# A minibinder on a hydrophobic strand of Tsukamurella MspA

The starting design, a 94-residue minibinder, sat with its first strand paired against a strand of the MspA protein from Tsukamurella and its helix resting alongside.

Target sequence: MLRKTLVTGIAAAGLVAGIAAPAQAAPLAVPQVPLTATQVAGLGIPQPFTTRIGADTTGRPGEVRLAAHSSVGYNSYMSLVRIDFRNLRTGARGSVTVKPFTLGQVPDTAVAQTGTGRVAYTARFVSSGTVAVVLAPTPGSGSFDVR

Starting design: MKVLVFVGGYEVELDMDVVSLKDDEMILDLNIDGKNYELILTVKDGKLYIKLIDKDKGEVVEEKEESAALTWMNNLYKGFTAVAEYIIREAENN

A model of the two together, with the target as the first chain:
Amino acid sequence: MLRKTLVTGIAAAGLVAGIAAPAQAAPLAVPQVPLTATQVAGLGIPQPFTTRIGADTTGRPGEVRLAAHSSVGYNSYMSLVRIDFRNLRTGARGSVTVKPFTLGQVPDTAVAQTGTGRVAYTARFVSSGTVAVVLAPTPGSGSFDVR
Amino acid sequence: MKVLVFVGGYEVELDMDVVSLKDDEMILDLNIDGKNYELILTVKDGKLYIKLIDKDKGEVVEEKEESAALTWMNNLYKGFTAVAEYIIREAENN
């Protein structure tokens, strides 16, 4: 039950050349069970929320851009979302960690080298390095097809 | 109820039940990795007193005093943080 969560490798890939190249990114269908939890806002009223994983193509085979789309914004008690994935065709595994965001916030994304095929994942809250308390978390899971 | 507490790069998972809630006191039963604890949170004169009891040994294993928050939920967060810090410290010393 005791785990040490390391904040690993937030590689900010600056997308300079992609400023004017939207035609290479397209959303993938991600049938999923969303990541859920409850937070307390204001006067101690519980607010359930969901975080859904989004996947977009990058224009390169075997590569996807992953993001965590939250139903609510967070304060300094936010956790990060770790996405552990496995290519079901090849057995290859990997992980990325992203900051969840909601409408109006700057998106955070990570590029995952999944290989082509059907990719399955699980998603869970992990430490951002700050103190946080997450009530009744339920991990997310899903799949998507990578060309 | 499951609770995840993130402190100092660690994740501590606990199960909790609220045993008693009064205006100035909250008592919880906690199960953490199969071990049973009782957490007692008391508010008096703007201060939060946190007491953690190892129920298997019948011993107080952690006591802390902090400024009381305006809501019981924020006082509970302080209590969970203190519990997690104790658990991490015990794991590092063993």

Backbone hydrogen bonds joined binder Lys2, Leu4 and Phe6 to target Ala136, Val134 and Ala132, respectively. On the binder's helix, Met73 met target Val40 and Tyr77 met target Val133, while Glu11 on its second strand formed a salt bridge with target Arg124. All structures and outcomes here were computed, and none was measured experimentally.

## The paired strand and the helix beside it

The first variant combined Leu4→Ile and Thr81→Val, and predicted affinity rose. Ile4 kept leucine's backbone hydrogen bond to target Val134 and its packing against Pro137. On the helix, Thr81 had only grazed target Val131, whereas Val81 packed against it, as binder Val7 now did too. Trading a hydroxyl for a methyl plausibly suited that nonpolar neighbor, though neither edit was tested alone. This variant became the working design.

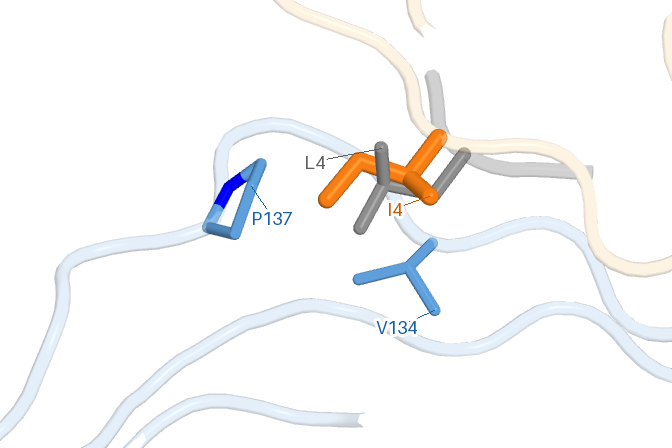
Leu4→Ile beside target Val134 and Pro137, with the old side chain gray, the new one orange and target residues blue. Here and below, any dashes link polar atoms that lie close in one sampled model; only those that persist from model to model count as bonds in the text.

Phe6→Val together with Glu13→Arg lowered predicted affinity sharply. Phe6 had nestled among target Phe125, Val126, Ser127, Ala132 and Val134, while Glu13, on the second strand, had no steady partner in the working design. The variant could not be placed reliably on the target. Losing the ring seemed the likelier cause, but the arginine may have contributed.

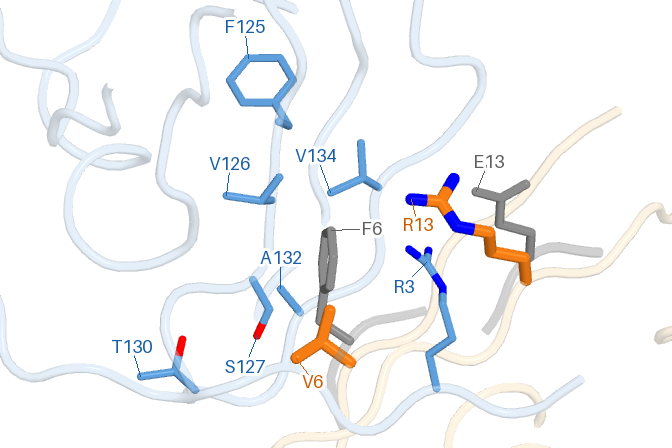
Phe6→Val and Glu13→Arg, with target residues including Arg3, Phe125, Val126 and Val134.

With Phe80→Gln, on the helix, predicted affinity fell steeply. Phenylalanine had covered target Val133 and Leu135, and with glutamine no dependable binding arrangement emerged. A polar amide was probably poor company for two hydrocarbon side chains that could offer it no hydrogen bonds.

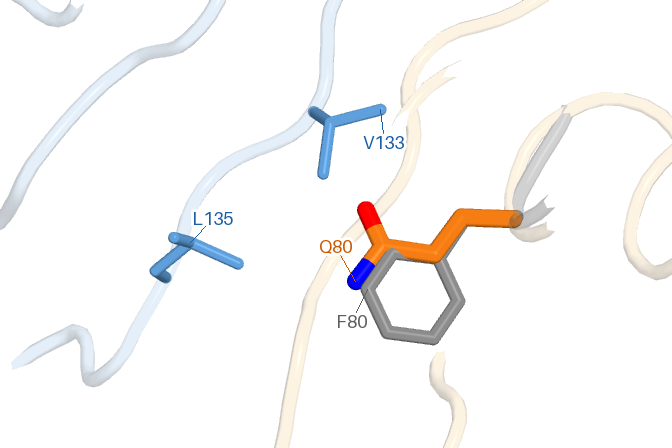
Phe80→Gln near target Val133 and Leu135, with the variant laid onto the earlier design's pose.

Val5→Arg caused a large fall in predicted affinity. Val5 had reached from the paired strand to target Val133, and the arginine variant had no convincing placement. A long, charged side chain was presumably hard to bury there, and it also gave up valine's strong preference for strands.

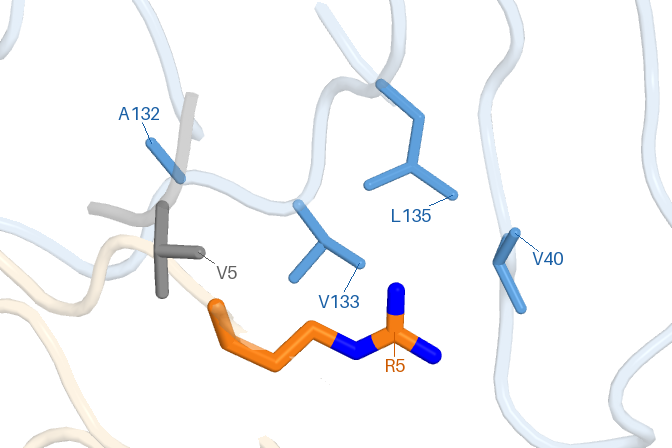
Val5→Arg among target Val40, Ala132, Val133 and Leu135.

Predicted affinity fell when the edit was Phe6→Tyr. Tyrosine kept the backbone hydrogen bond to target Ala132 and most of the ring's contacts, but exchanged packing against target Phe125 for a hydrogen bond to that residue's backbone. The new bond may not have repaid the lost packing and the cost of stripping water from the hydroxyl.

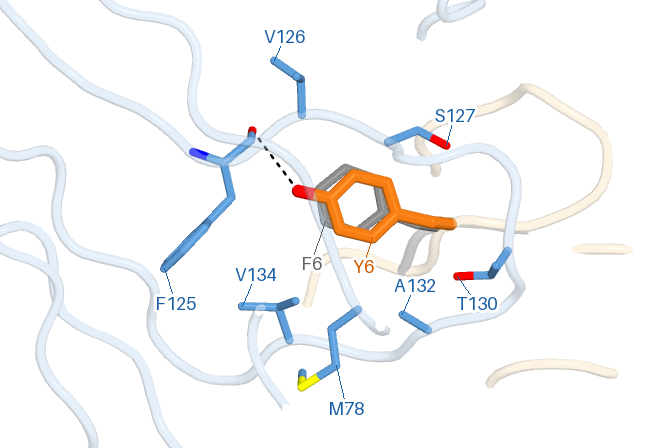
Phe6→Tyr, with target residues including Met78, Phe125, Ser127 and Ala132.

The next variant carried Val3→Leu and Phe6→Ala, both on the first strand, and predicted affinity dropped far below that of the working design. Val3 had leaned on target Leu135, and Phe6 had spanned the surface from target Phe125 to Val134. The new complex was too uncertain to read. Alanine's methyl could hardly have filled the ring's space, although the leucine's share in the result remained unknown.

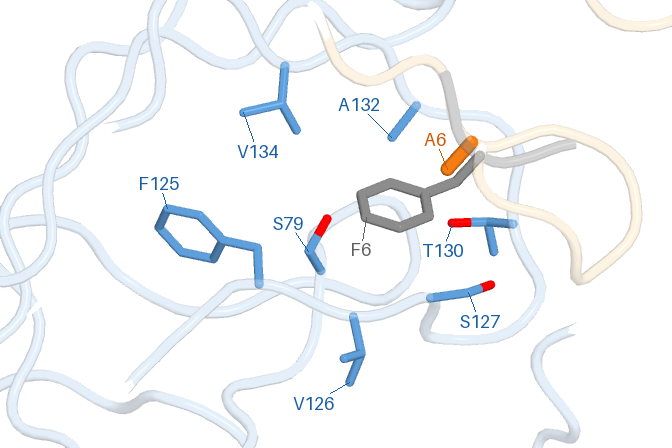
Phe6→Ala near target Phe125, Val126 and Val134, with the variant laid onto the earlier design's pose.

## The helix face and the aromatic contacts

Ile88→Trp, farther along the helix, sent predicted affinity down sharply. Neither residue made steady contact with the target, yet binder Val7 lost its packing against target Val131. The bulky indole may have disturbed the binder's own packing, but the contacts alone did not explain so large a fall.

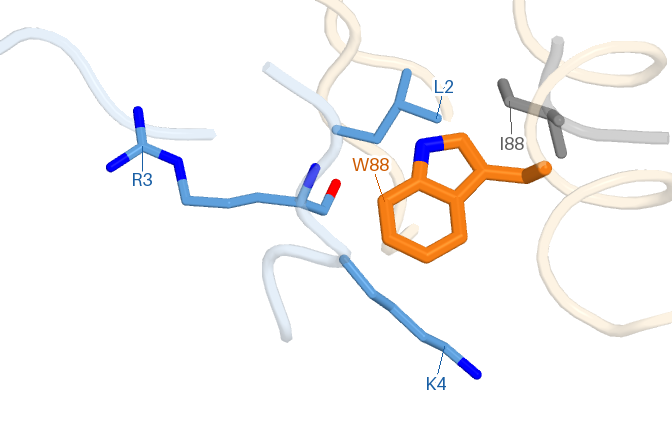
Ile88→Trp, shown with target Leu2, Arg3 and Lys4.

When Val5→Tyr was paired with Tyr77→Ile, predicted affinity fell a long way. Val5 on the strand and Tyr77 on the helix had both touched target Val133, with Tyr77 also reaching target Val40 and Gly42. No trustworthy pose remained. Crowding at position 5 or a gap at position 77 could each have been responsible.

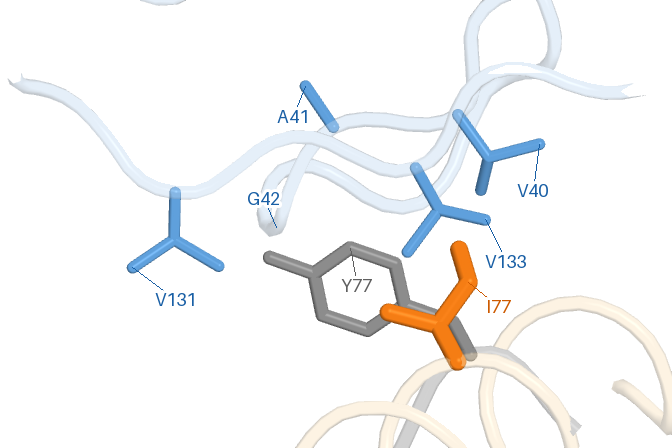
Tyr77→Ile near target Val40, Gly42 and Val133, with the variant laid onto the earlier design's pose.

Phe6→Leu, made alone, brought a steep fall in predicted affinity. Where the ring had touched five target residues, leucine left the binder without a well-defined position. Hydrophobicity was apparently not enough, and the site seemed to need a broad, flat side chain.

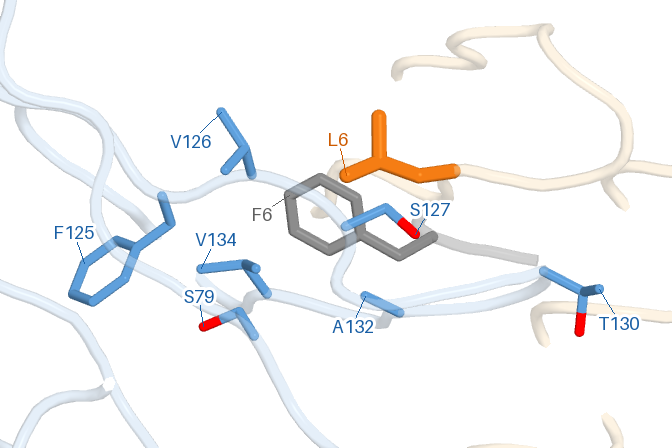
Phe6→Leu, with target residues including Phe125, Val126, Ser127 and Val134.

With Phe80→Leu, predicted affinity rose. Phenylalanine had packed against target Val133 and Leu135, whereas leucine only brushed Val133, and binder Lys2 lost its contact with target Pro137. These thinner contacts did not explain the gain. Taken with the glutamine result, it suggested that this helix position favored a nonpolar side chain but needed no ring. Leu80 joined the working design.

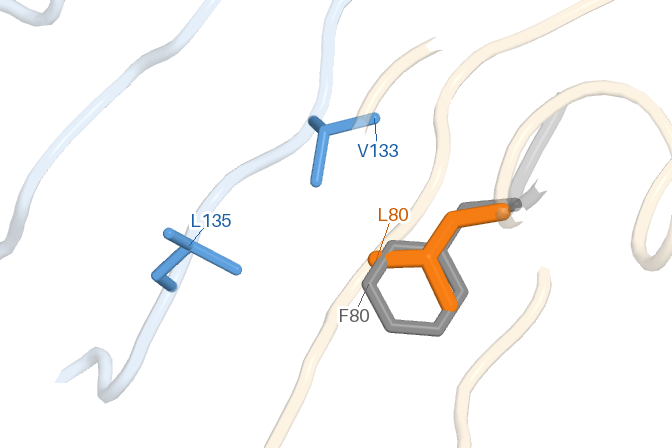
Phe80→Leu beside target Val133 and Leu135.

## The rim and the center of the interface

At the tip of the first strand, Met1→Trp lowered predicted affinity. Methionine had lain against target Leu135 and Ala136, while tryptophan made only glancing contact with Leu135. The flexible chain probably followed this surface more closely than a rigid indole could.

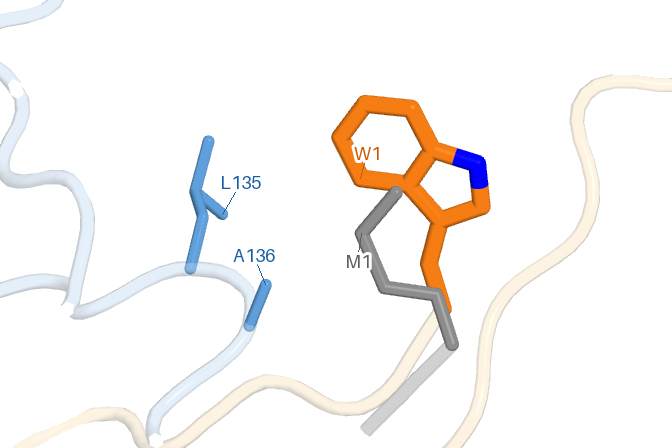
Met1→Trp beside target Leu135 and Ala136.

Phe6→Ile and Tyr77→Leu came together, and predicted affinity fell heavily. In the working design, Phe6 had contacted target Phe125, Val126, Ser127 and Val134, and Tyr77 had covered target Val40, Val131 and Val133. With both rings gone, the binder could not be confidently positioned. Smaller side chains may have left both patches underfilled, but their effects could not be separated here.

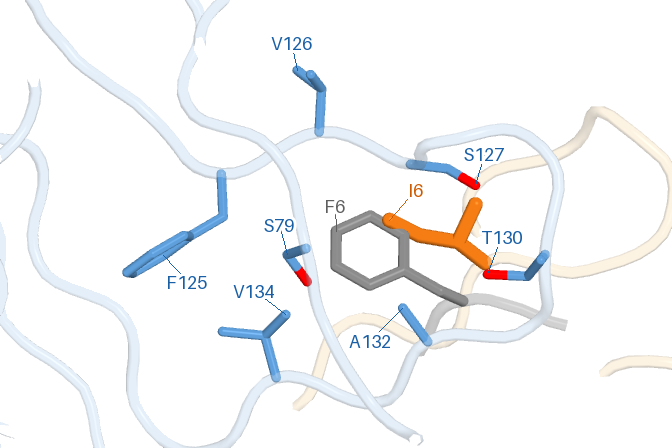
Phe6→Ile, with target residues including Phe125, Val126, Ser127 and Val134.

On the helix, Asn74→Gly raised predicted affinity. Asparagine had skimmed target Val40 and the loop residues Gly42, Leu43 and Gly44. Glycine kept only a faint touch on Gly44, while binder Glu11 gained packing against target Val126. Glycine usually costs a helix some stability, but removing a poorly engaged polar group may have let the binder settle better. The edit was carried forward.

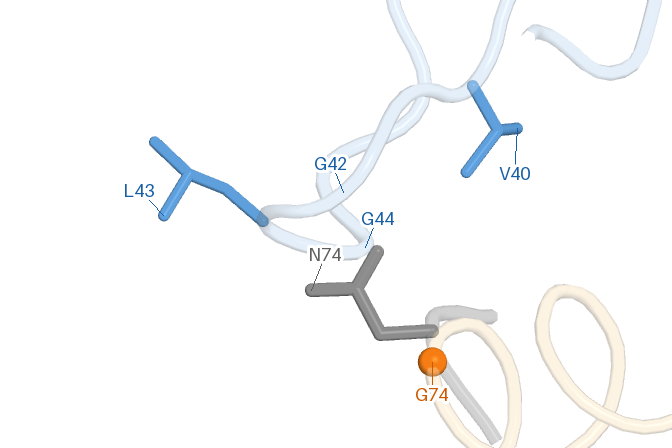
Asn74→Gly beside target Val40, Gly42, Leu43 and Gly44.

After Gly74→Asp at the same position, predicted affinity fell. Aspartate lightly touched target Gly42 as well as Gly44. Binder Gly9 and Tyr10 picked up contacts near the target's amino terminus, but Glu11 lost its packing on target Val126 and its hydrogen bond to the Ser127 backbone, and binder Met73 parted from target Leu135. Like asparagine, aspartate seemed to put a polar group where it found no useful partner.

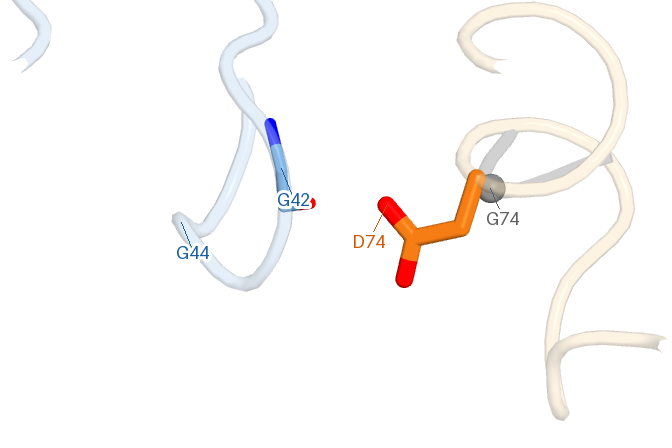
Gly74→Asp beside target Gly42 and Gly44.

Phe6→Ile on its own produced a large drop in predicted affinity. The backbone hydrogen bond to target Ala132 survived, but isoleucine packed only against Ser127, losing Phe125, Val126 and Val134. A new contact between binder Met73 and target Gly44 did not compensate. Strand pairing apparently could not stand in for the ring's packing.

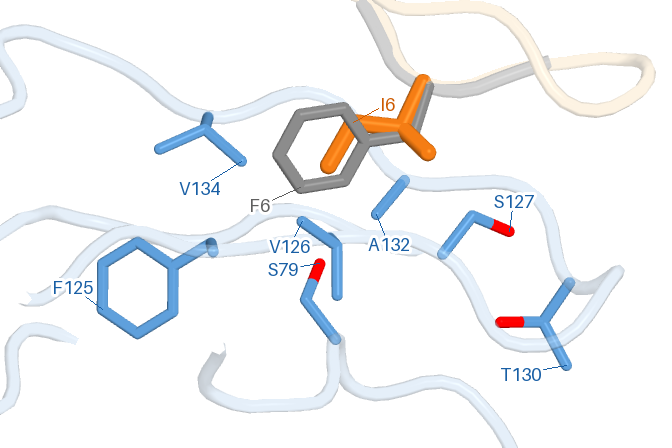
Phe6→Ile near target Phe125, Ser127, Ala132 and Val134, with the old binder laid onto the new pose.

## The interface as a whole

The best design overall carried Leu4→Ile, Asn74→Gly, Phe80→Leu and Thr81→Val, and its predicted affinity was far above that of the start.

Final design: MKVIVFVGGYEVELDMDVVSLKDDEMILDLNIDGKNYELILTVKDGKLYIKLIDKDKGEVVEEKEESAALTWMGNLYKGLVAVAEYIIREAENN

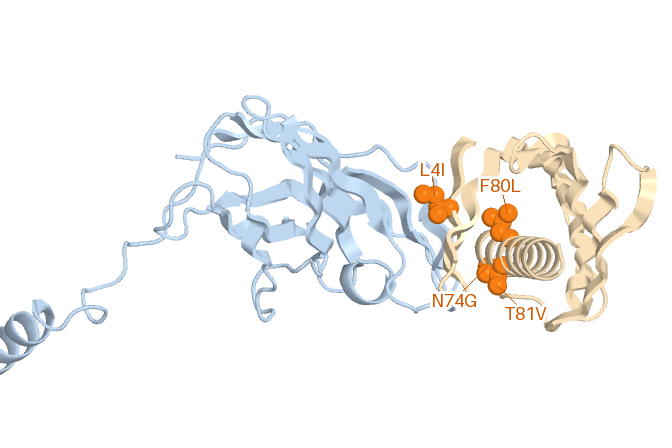
The final complex, with the target pale blue, the binder pale orange and side chains that differ from the start as orange spheres.

The predictions favored a binder that paired its backbone with target residues 132 to 136 and covered the surrounding hydrophobic surface. Binder position 6 was especially demanding: phenylalanine did best, tyrosine less well, and leucine or isoleucine far worse. Along the same strand, Met1, Val3, Ile4, Val5 and Val7 supplied nonpolar packing, while Glu11 on the next strand added polar contacts with target Arg124 and Ser127.

On the binder's helix, the favored arrangement kept Met73 and Tyr77 against target Val40, used modest hydrophobic side chains at positions 80 and 81, and placed glycine at 74 beside the target's loop. The predictions argued against arginine at position 5, glutamine at 80, asparagine or aspartate at 74, and bulky tryptophan at 1 or 88.